Shaping a minibinder against a bacterial DJ-1/PfpI protein

The binder covers a patch of helices and connecting loops on a bacterial DJ-1/PfpI domain-containing protein, where small nonpolar side chains lie among polar and charged ones. Every structure and outcome here comes from computation, and none has been checked by experiment.

Target sequence: MPAPMKTPRALVILAEGAEEMETTIIVDVLRRAEVEVVLAGLDGPGPVRCSRGVRLVPDADLSAVTGDFDVVVLPGGKGGADRLASSPAVGERLHAQAQAGRVVAAICAAPIALAAHGLFQGRRMACHPSVNDVVSAHGELLASPVVEDGLLVTSQGPGTAMAFALALVARLRGEEIAAKVRAPMMLTD

Starting binder: SVRDLTPEERARQREHIKEYYRRLLAHLRRKNGDSASDEELERQAEKIMKKAGMGLYFEDYFKAR

In silico complex, binder last:
């Protein structure tokens, strides 16, 4: 009997002002795919007030999170993205992730953190239109709902969050599993 | 949870900010052509860099020269 496949691990970094739809969709969809998700609070393990006032309780304080992750995911929300972009701890983790040849994903306003921390310069990416000026000076901005370029996966906002999360499932677990996850979710095309 | 940058990390961040500023100004010149003054492009760049969380580094690095 071959050894069991290792369960993929995802780190989702939650900051005050994060987009709660994106955060919740990412965590939910990845967990449906049997990905081990750690929702980590940037500023501690306590409840985080998101962009529209939903309070989410992370699994852990980011500073206490150890081990490797197959993907590190940055949810959007302008307030959340600003905090991610301004955090040396986030920058250090993203640089370590990329240096290890592992996936970094960012949606909505969160790609500004890539520019701020100097990651994936020149790569193709998507973002929310409100931050086009920042992102287009850093990488090549595409209009697609989800953009994958090497280790980088990016997307536009809450309306593309399902597609973004399913693209991550496909990357981590394969297309067949992504289709099996998608089917019961009753998405409309 | 957030820690101060080491001297080496600060140096790398300063070099990144300088390179981003250079690329941003070049991008803005291509977008605006000759219709905007250098001062206007610099103001636009500062506004954009603040959106990316770079504002304090930009002011310390570029305007203190």
């Amino acid at each position: 009997m071959p050894a069991p496949m290792k369960t993929p691990r995802a780190l989702v970094i939650l900051a005050e002002g994060a987009e709660e739809m994106e955060t919740t969709i990412i965590v939910d969809v990845l967990r449906r795919a049997e990905v081990e998700v750690v929702l980590a609070g940037l500023d501690g393990p306590g409840p985080v007030r998101c962009s529209r006032g939903v309070r989410l309780v992370p699994d852990a304080d980011l500073s206490a999170v150890t081990g490797d992750f197959d993907v590190v995911v940055l949810p959007g929300g302008k307030g959340g993205a600003d905090r991610l972009a301004s955090s040396p701890a986030v920058g250090e983790r993203l640089h370590a992730q990329a240096q290890a040849g592992r996936v970094v994903a960012a949606i909505c306003a969160a790609p500004i953190a890539l520019a701020a921390h100097g990651l994936f310069q020149g790569r193709r990416m998507a973002c929310h239109p409100s931050v086009n000026d920042v992102v287009s000076a850093h990488g090549e901005l595409l209009a697609s709902p989800v953009v994958e370029d090497g280790l980088l996966v990016t997307s536009q906002g809450p309306g593309t969050a399902m597609a973004f999360a399913l693209a991550l499932v496909a990357r981590l677990r394969g297309e067949e599993i992504a289709a099996k996850v998608r089917a019961p979710m009753m998405l409309t095309d | 949870s957030v820690r101060d940058l080491t001297p080496e990390e600060r140096a790398r961040q300063r070099e990144h900010i300088k390179e981003y500023y250079r690329r941003l100004l070049a991008h803005l010149r291509r977008k605006n052509g000759d219709s905007a003054s250098d001062e206007e492009l610099e103001r636009q760049a500062e506004k954009i860099m603040k959106k990316a969380g770079m504002g304090l580094y930009f002011e310390d690095y570029f305007k203190a020269r």

Each round changes the parent, meaning the best design so far. The binder has 65 residues, and every residue named with a higher number belongs to the target.

Q: Round 1 makes E9L in the binder's first helix, where Glu9 sits near target Glu92. Good idea or bad idea for binding?

A: Good idea: predicted affinity rises, and the change is kept. Leu9 rests against Glu92 and His95, probably replacing charge repulsion with useful packing.

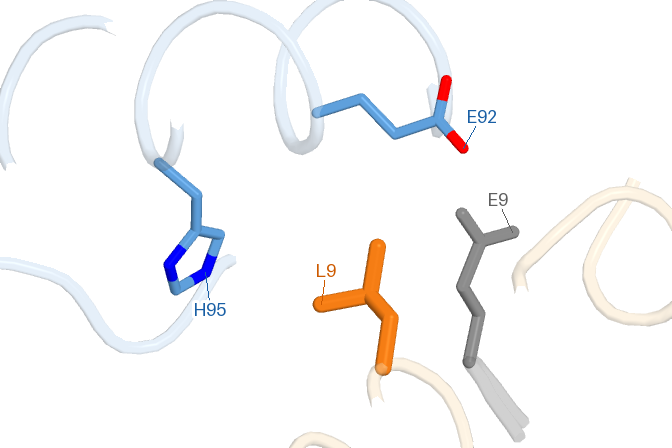
E9L, with the old side chain gray, the new one orange, and target Glu92 and His95 blue. Only one of the repeated predictions is pictured each time, with dashes for its possible hydrogen bonds; the text goes by what most predictions agree on, which may be fewer bonds.

Q: His16, in the first helix, hydrogen-bonds to the target's Ala115 backbone and touches Gly118. Suppose round 2 introduces H16N: what happens to binding?

A: It is predicted to weaken, so the parent stays. Asn16 bonds to the His117 backbone, but the binder shifts and Gln13 loses its backbone bonds to the target, which may be the cost.

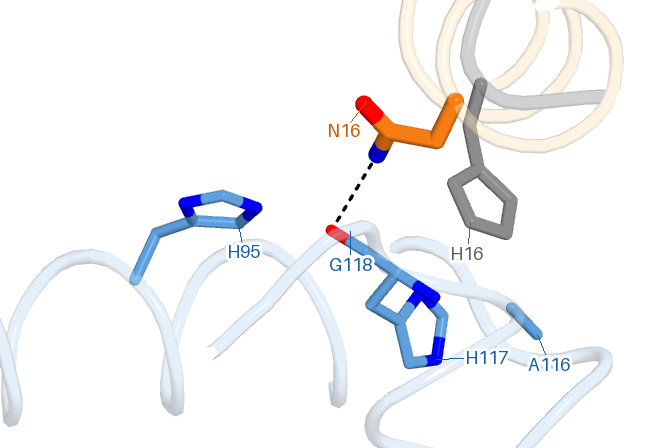
H16N near target Ala116, His117 and Gly118, with the old binder laid onto the new pose.

Q: Round 3 tries Q13N, where Gln13 bonds to the target backbone at Ala116 and His117. Tighter, looser or the same?

A: About the same in the model, and Gln13 stays. The shorter Asn13 makes no lasting contact, though new packing between Arg12 and target His95 may compensate.

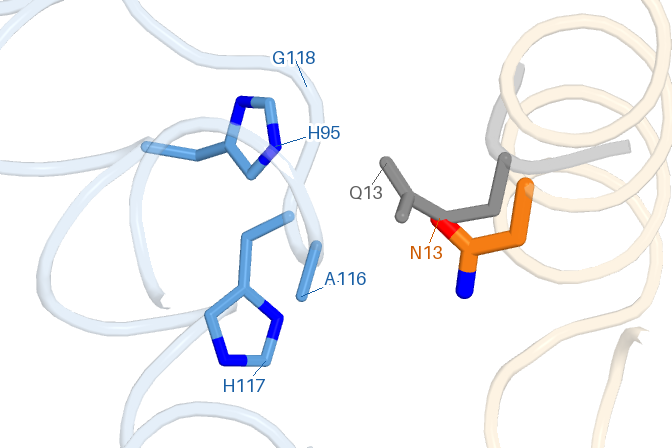
Q13N beside target His95, Ala116 and His117.

Q: Round 4 pairs H27V with K51S. His27 bonds to target Asp133, while Lys51, in the second helix, grazes Lys78 and Asp82. Is the variant stronger or weaker than the parent?

A: Stronger, by prediction, and both changes carry forward. Val27 leans on Ala137, and the Ser51 backbone bonds to Lys78. Smaller side chains may fit better here, but neither can be credited alone.

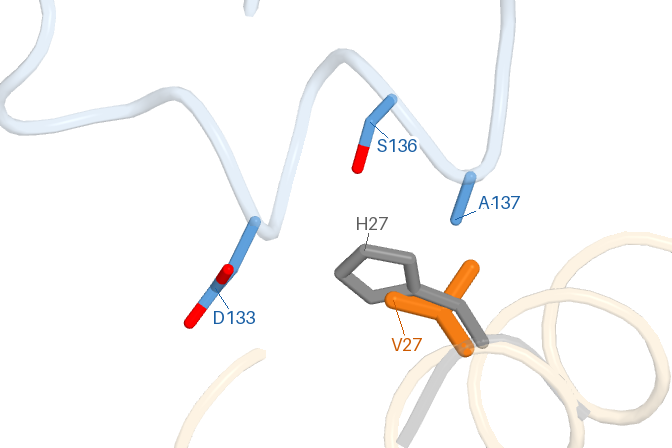
H27V beside target Asp133, Ser136 and Ala137.

Q: Round 5 combines Q13E, R23K and Y57A. Gln13 and the third helix's Tyr57 both contact target Ala116 and His117, while Arg23 meets Gln121 and Ala137. Gain, loss or no change?

A: A large predicted loss, and the parent stands. The model cannot place the binder reliably, perhaps because several attachment points are disturbed together.

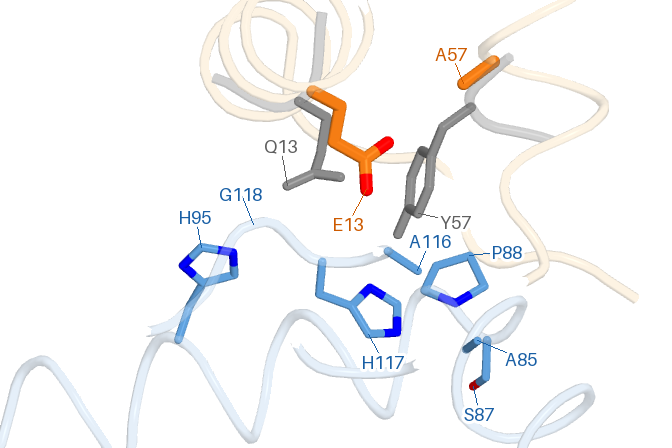
Q13E and Y57A near target Pro88, Ala116 and His117.

Q: Round 6 makes Y20V and R43A. Tyr20 bonds to the target's Val134 backbone and lies against Ala137 and His138; Arg43 has no regular partner on the target. Good idea or bad?

A: Bad idea: predicted binding drops sharply, and neither is kept. Val20 only brushes Ala115 and Ala137, and Ala43 remains outside the interface. Lost ring contacts or an effect within the binder could be responsible.

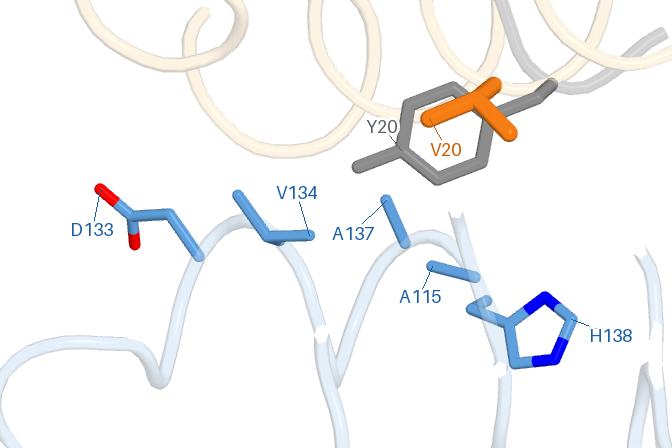
Y20V facing target Ala115, Val134, Ala137 and His138.

Q: Suppose round 7 introduces Q13Y, H16I and I48L. Gln13 and His16 contact the target from Ala115 to Gly118, and Ile48 skims Val134. What happens to binding?

A: It is expected to improve, and all three enter the parent. Tyr13 presses against His117 and bonds to it, Ile16 covers His117 and Gly118, and Leu48 remains peripheral. Fuller packing around His117 is a plausible shared cause.

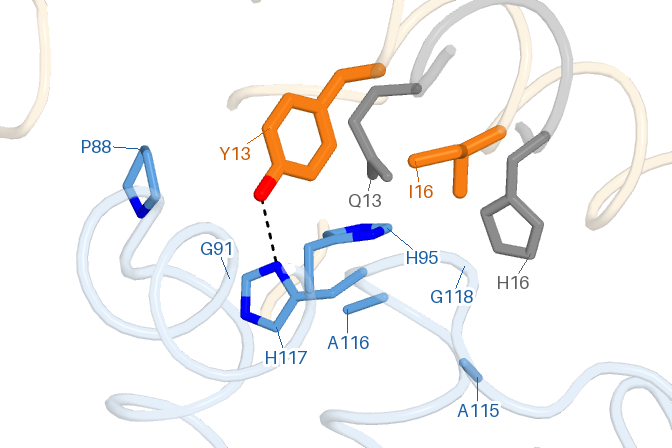
H16I and Q13Y near target Pro88, His117 and Gly118.

Q: Round 8 tries F58V in the third helix, where Phe58 has no persistent target contact. Tighter, looser or the same?

A: Much the same, as computed, so Phe58 stays. Val58 does not engage the target either, which likely explains the indifference.

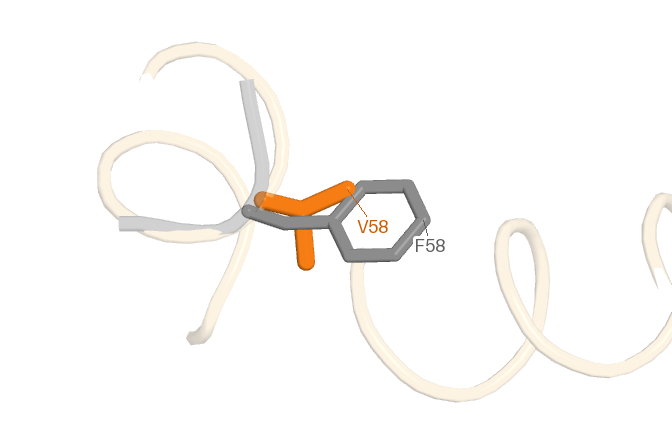
F58V, with no target residue close enough to draw.

Q: Round 9 makes Y20V alone. Tyr20 now touches target Ala115, Val134, Ala137 and His138. Stronger or weaker than the parent?

A: Neither: it is predicted to be about on par, and Tyr20 stays. Val20 hardly reaches Ala115, but Leu24 meets target Asp133 and the Gly53 backbone bonds to Ser86, possibly compensating. Since the parent differs from that of round 6, this does not pin the earlier loss on R43A.

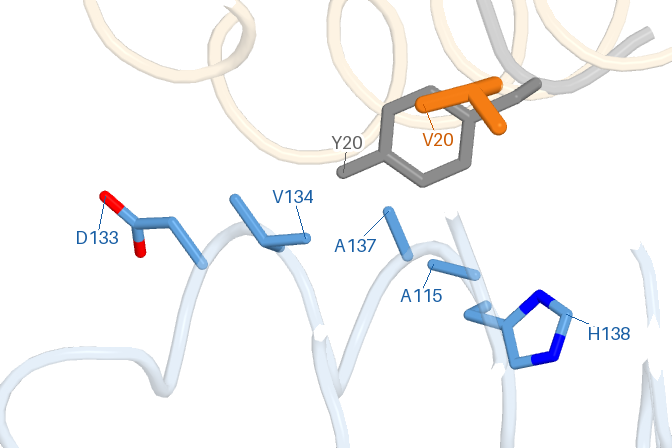
Y20V beside target Ala115, Asp133, Val134 and Ala137.

Q: In the first helix, Arg23 lies along target Gln121 and Ala137. Gain, loss or no change from R23F in round 10?

A: A large computed loss, so Arg23 remains. Phe23 touches Gln121 and His138, while Ile16 loses its packing and Tyr20 its bond to Val134. The rigid ring seems to unsettle neighbors along the helix.

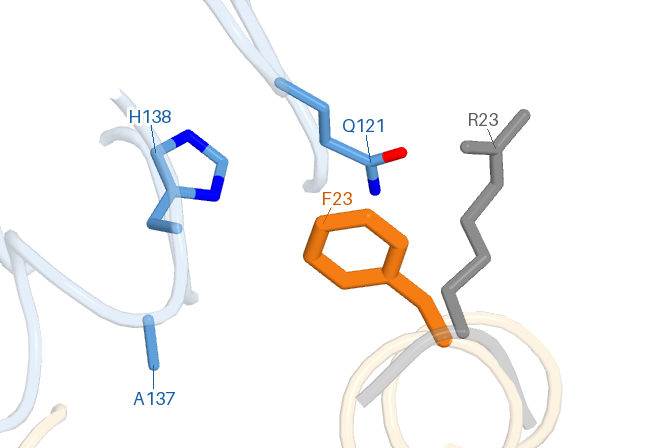
R23F near target Gln121, Ala137 and His138, with the old binder laid onto the new pose.

Q: Round 11 makes R23Y at that same contact with target Gln121 and Ala137. Good idea or bad?

A: Bad idea: modelled binding falls steeply, and the change is dropped. No dependable binding arrangement emerges. Even with a hydroxyl, a ring apparently cannot replace flexible, charged arginine.

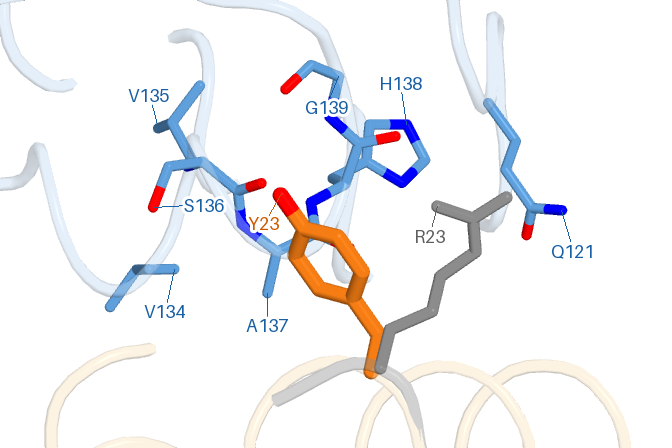
R23Y laid onto the parent's pose near target Gln121, Ala137 and His138.

Q: Ser51 bonds through its backbone to target Lys78. Suppose round 12 introduces S51E: what happens to binding?

A: It is predicted to weaken greatly, so Ser51 stays. Glu51 keeps the backbone bond, so the local contact does not explain the result. Losses elsewhere, including Arg12's salt bridge to target Glu92, may contribute.

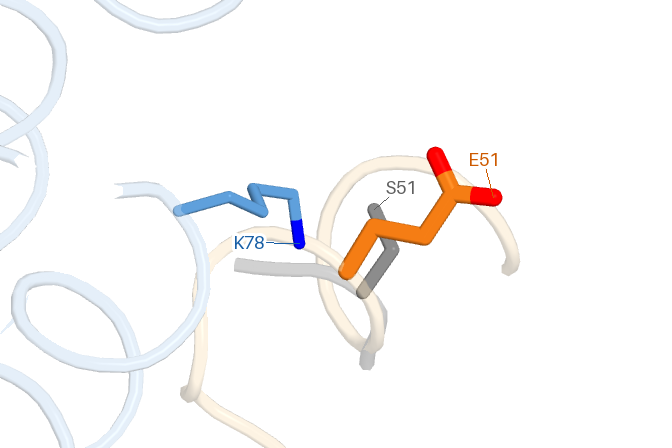
S51E beside target Lys78.

Q: Round 13 combines Y20L, R23Y and V27L, replacing residues that all touch target Ala137. Tighter, looser or the same?

A: Far looser by prediction, with no trustworthy placement, and nothing is kept. R23Y does this alone, so little can be inferred about the leucines.

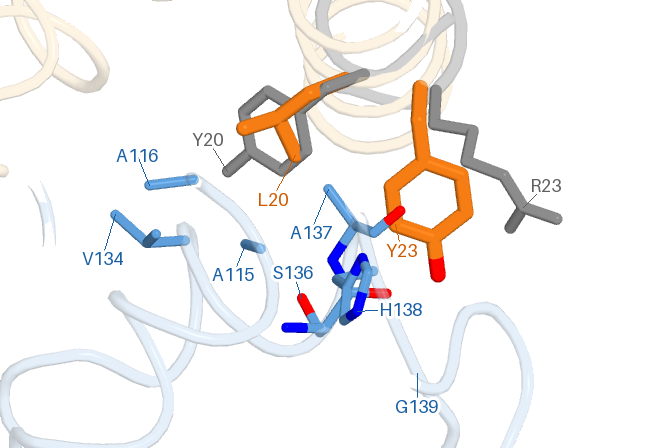
Y20L and R23Y laid onto the parent's pose near target Val134, Ala137 and His138.

Q: Round 14 makes L5F, L9V and R12Y. Leu5, in the opening loop, touches target Pro88, while Leu9 rests on Glu92 and Arg12 forms a salt bridge with it. Stronger or weaker?

A: Weaker in the model, so the parent holds. Tyr12 bonds to His95, but Phe5 and Val9 lose steady contact. Giving up both packing and a charge pair probably outweighs the new bond.

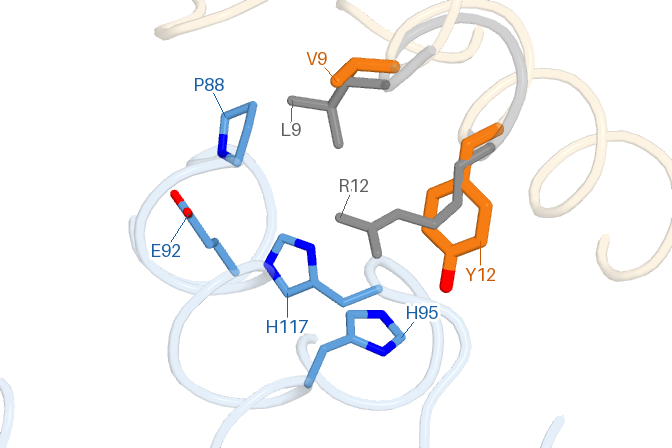
R12Y and L9V near target Pro88, Glu92 and His95.

Q: Tyr13 lies against target His117 and hydrogen-bonds to it. Gain, loss or no change from Y13N in round 15?

A: A large predicted loss, with no convincing docked position, and Tyr13 stays. Asparagine is tolerated in round 3, but this parent lacks His16's bond to the target backbone and may depend more on position 13.

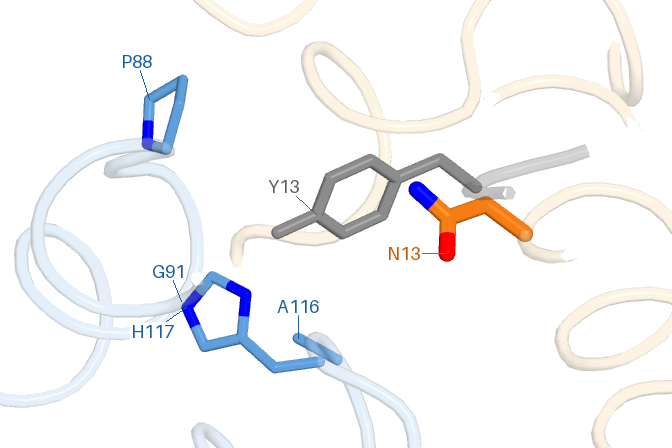
Y13N near target Pro88, Ala116 and His117.

Q: Round 16 tries Y13V at the same contact with target His117. Good idea or bad?

A: Bad idea: computed binding drops heavily, and the parent stays. Val13 only grazes His95 and His117, and the binder shifts, losing contacts at Leu5, Arg12 and Ile16. Valine is probably too short to replace the ring.

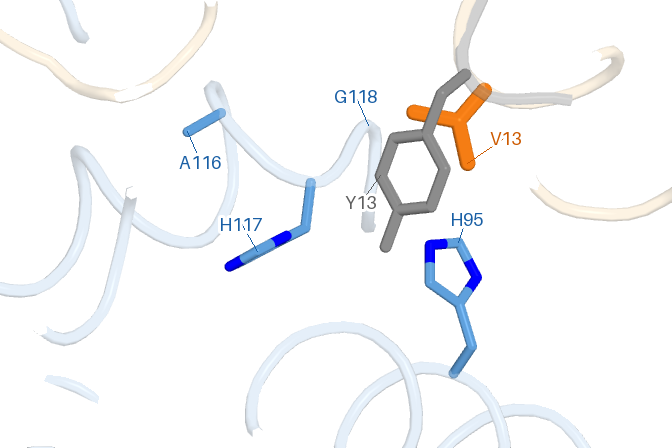
Y13V near target His95 and His117, with the old binder laid onto the new pose.

Q: Ile16 covers target His117 and Gly118. Suppose round 17 introduces I16N: what happens to binding?

A: It is predicted to improve, and the change is kept. The Asn16 amide bonds to the backbone of Ala115 and Ala116. The same residue fares worse in round 2; Tyr13 may now hold the helix where these bonds can form.

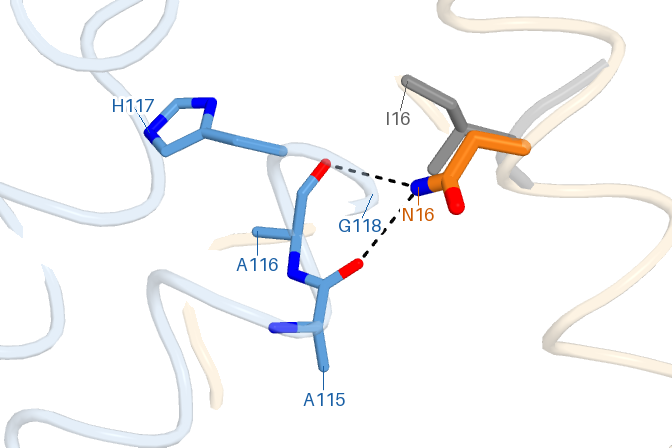
I16N beside target Ala115, Ala116, His117 and Gly118.

The best design is that of round 17. It carries E9L, Q13Y, H16N, H27V, I48L and K51S, and its confidently predicted interface ranks far above the starting one.

Final binder: SVRDLTPELRARYRENIKEYYRRLLAVLRRKNGDSASDEELERQAEKLMKSAGMGLYFEDYFKAR

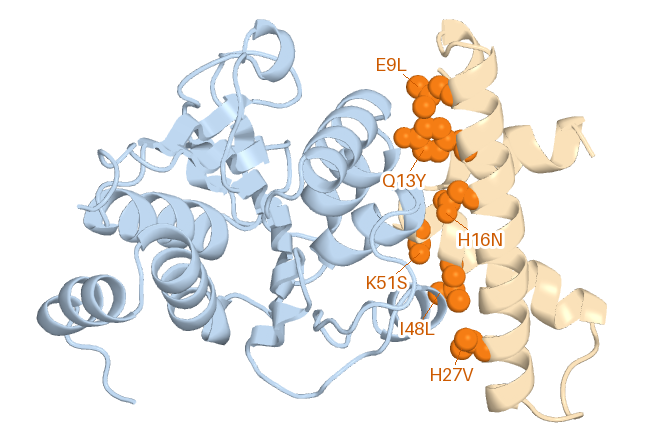
The final complex, with the target pale blue, the binder pale orange, and side chains that differ from the start as orange spheres.

The predictions favor a binder whose first helix carries most of the interface. Near target Glu92, they prefer leucine to a like charge at position 9, with Arg12 supplying a salt bridge. At the center, they favor Tyr13 against His117 and, alongside that tyrosine, Asn16 bonding to the target backbone. Further along, Arg23 reaches Gln121, while Tyr20, Leu24 and Val27 gather around Ala137, although position 20 tolerates valine in one setting. The other helices add Leu48 and Ala52 on target Val134, Ser51 at Lys78, Met54 on Ala116, and Tyr57 at Ala85 and Ser86.

The predictions argue against aromatic rings at binder position 23, glutamate at 51, and shrinking Tyr13 to asparagine or valine. They also favor judging positions 13 and 16 together, since what suits one appears to depend on the other.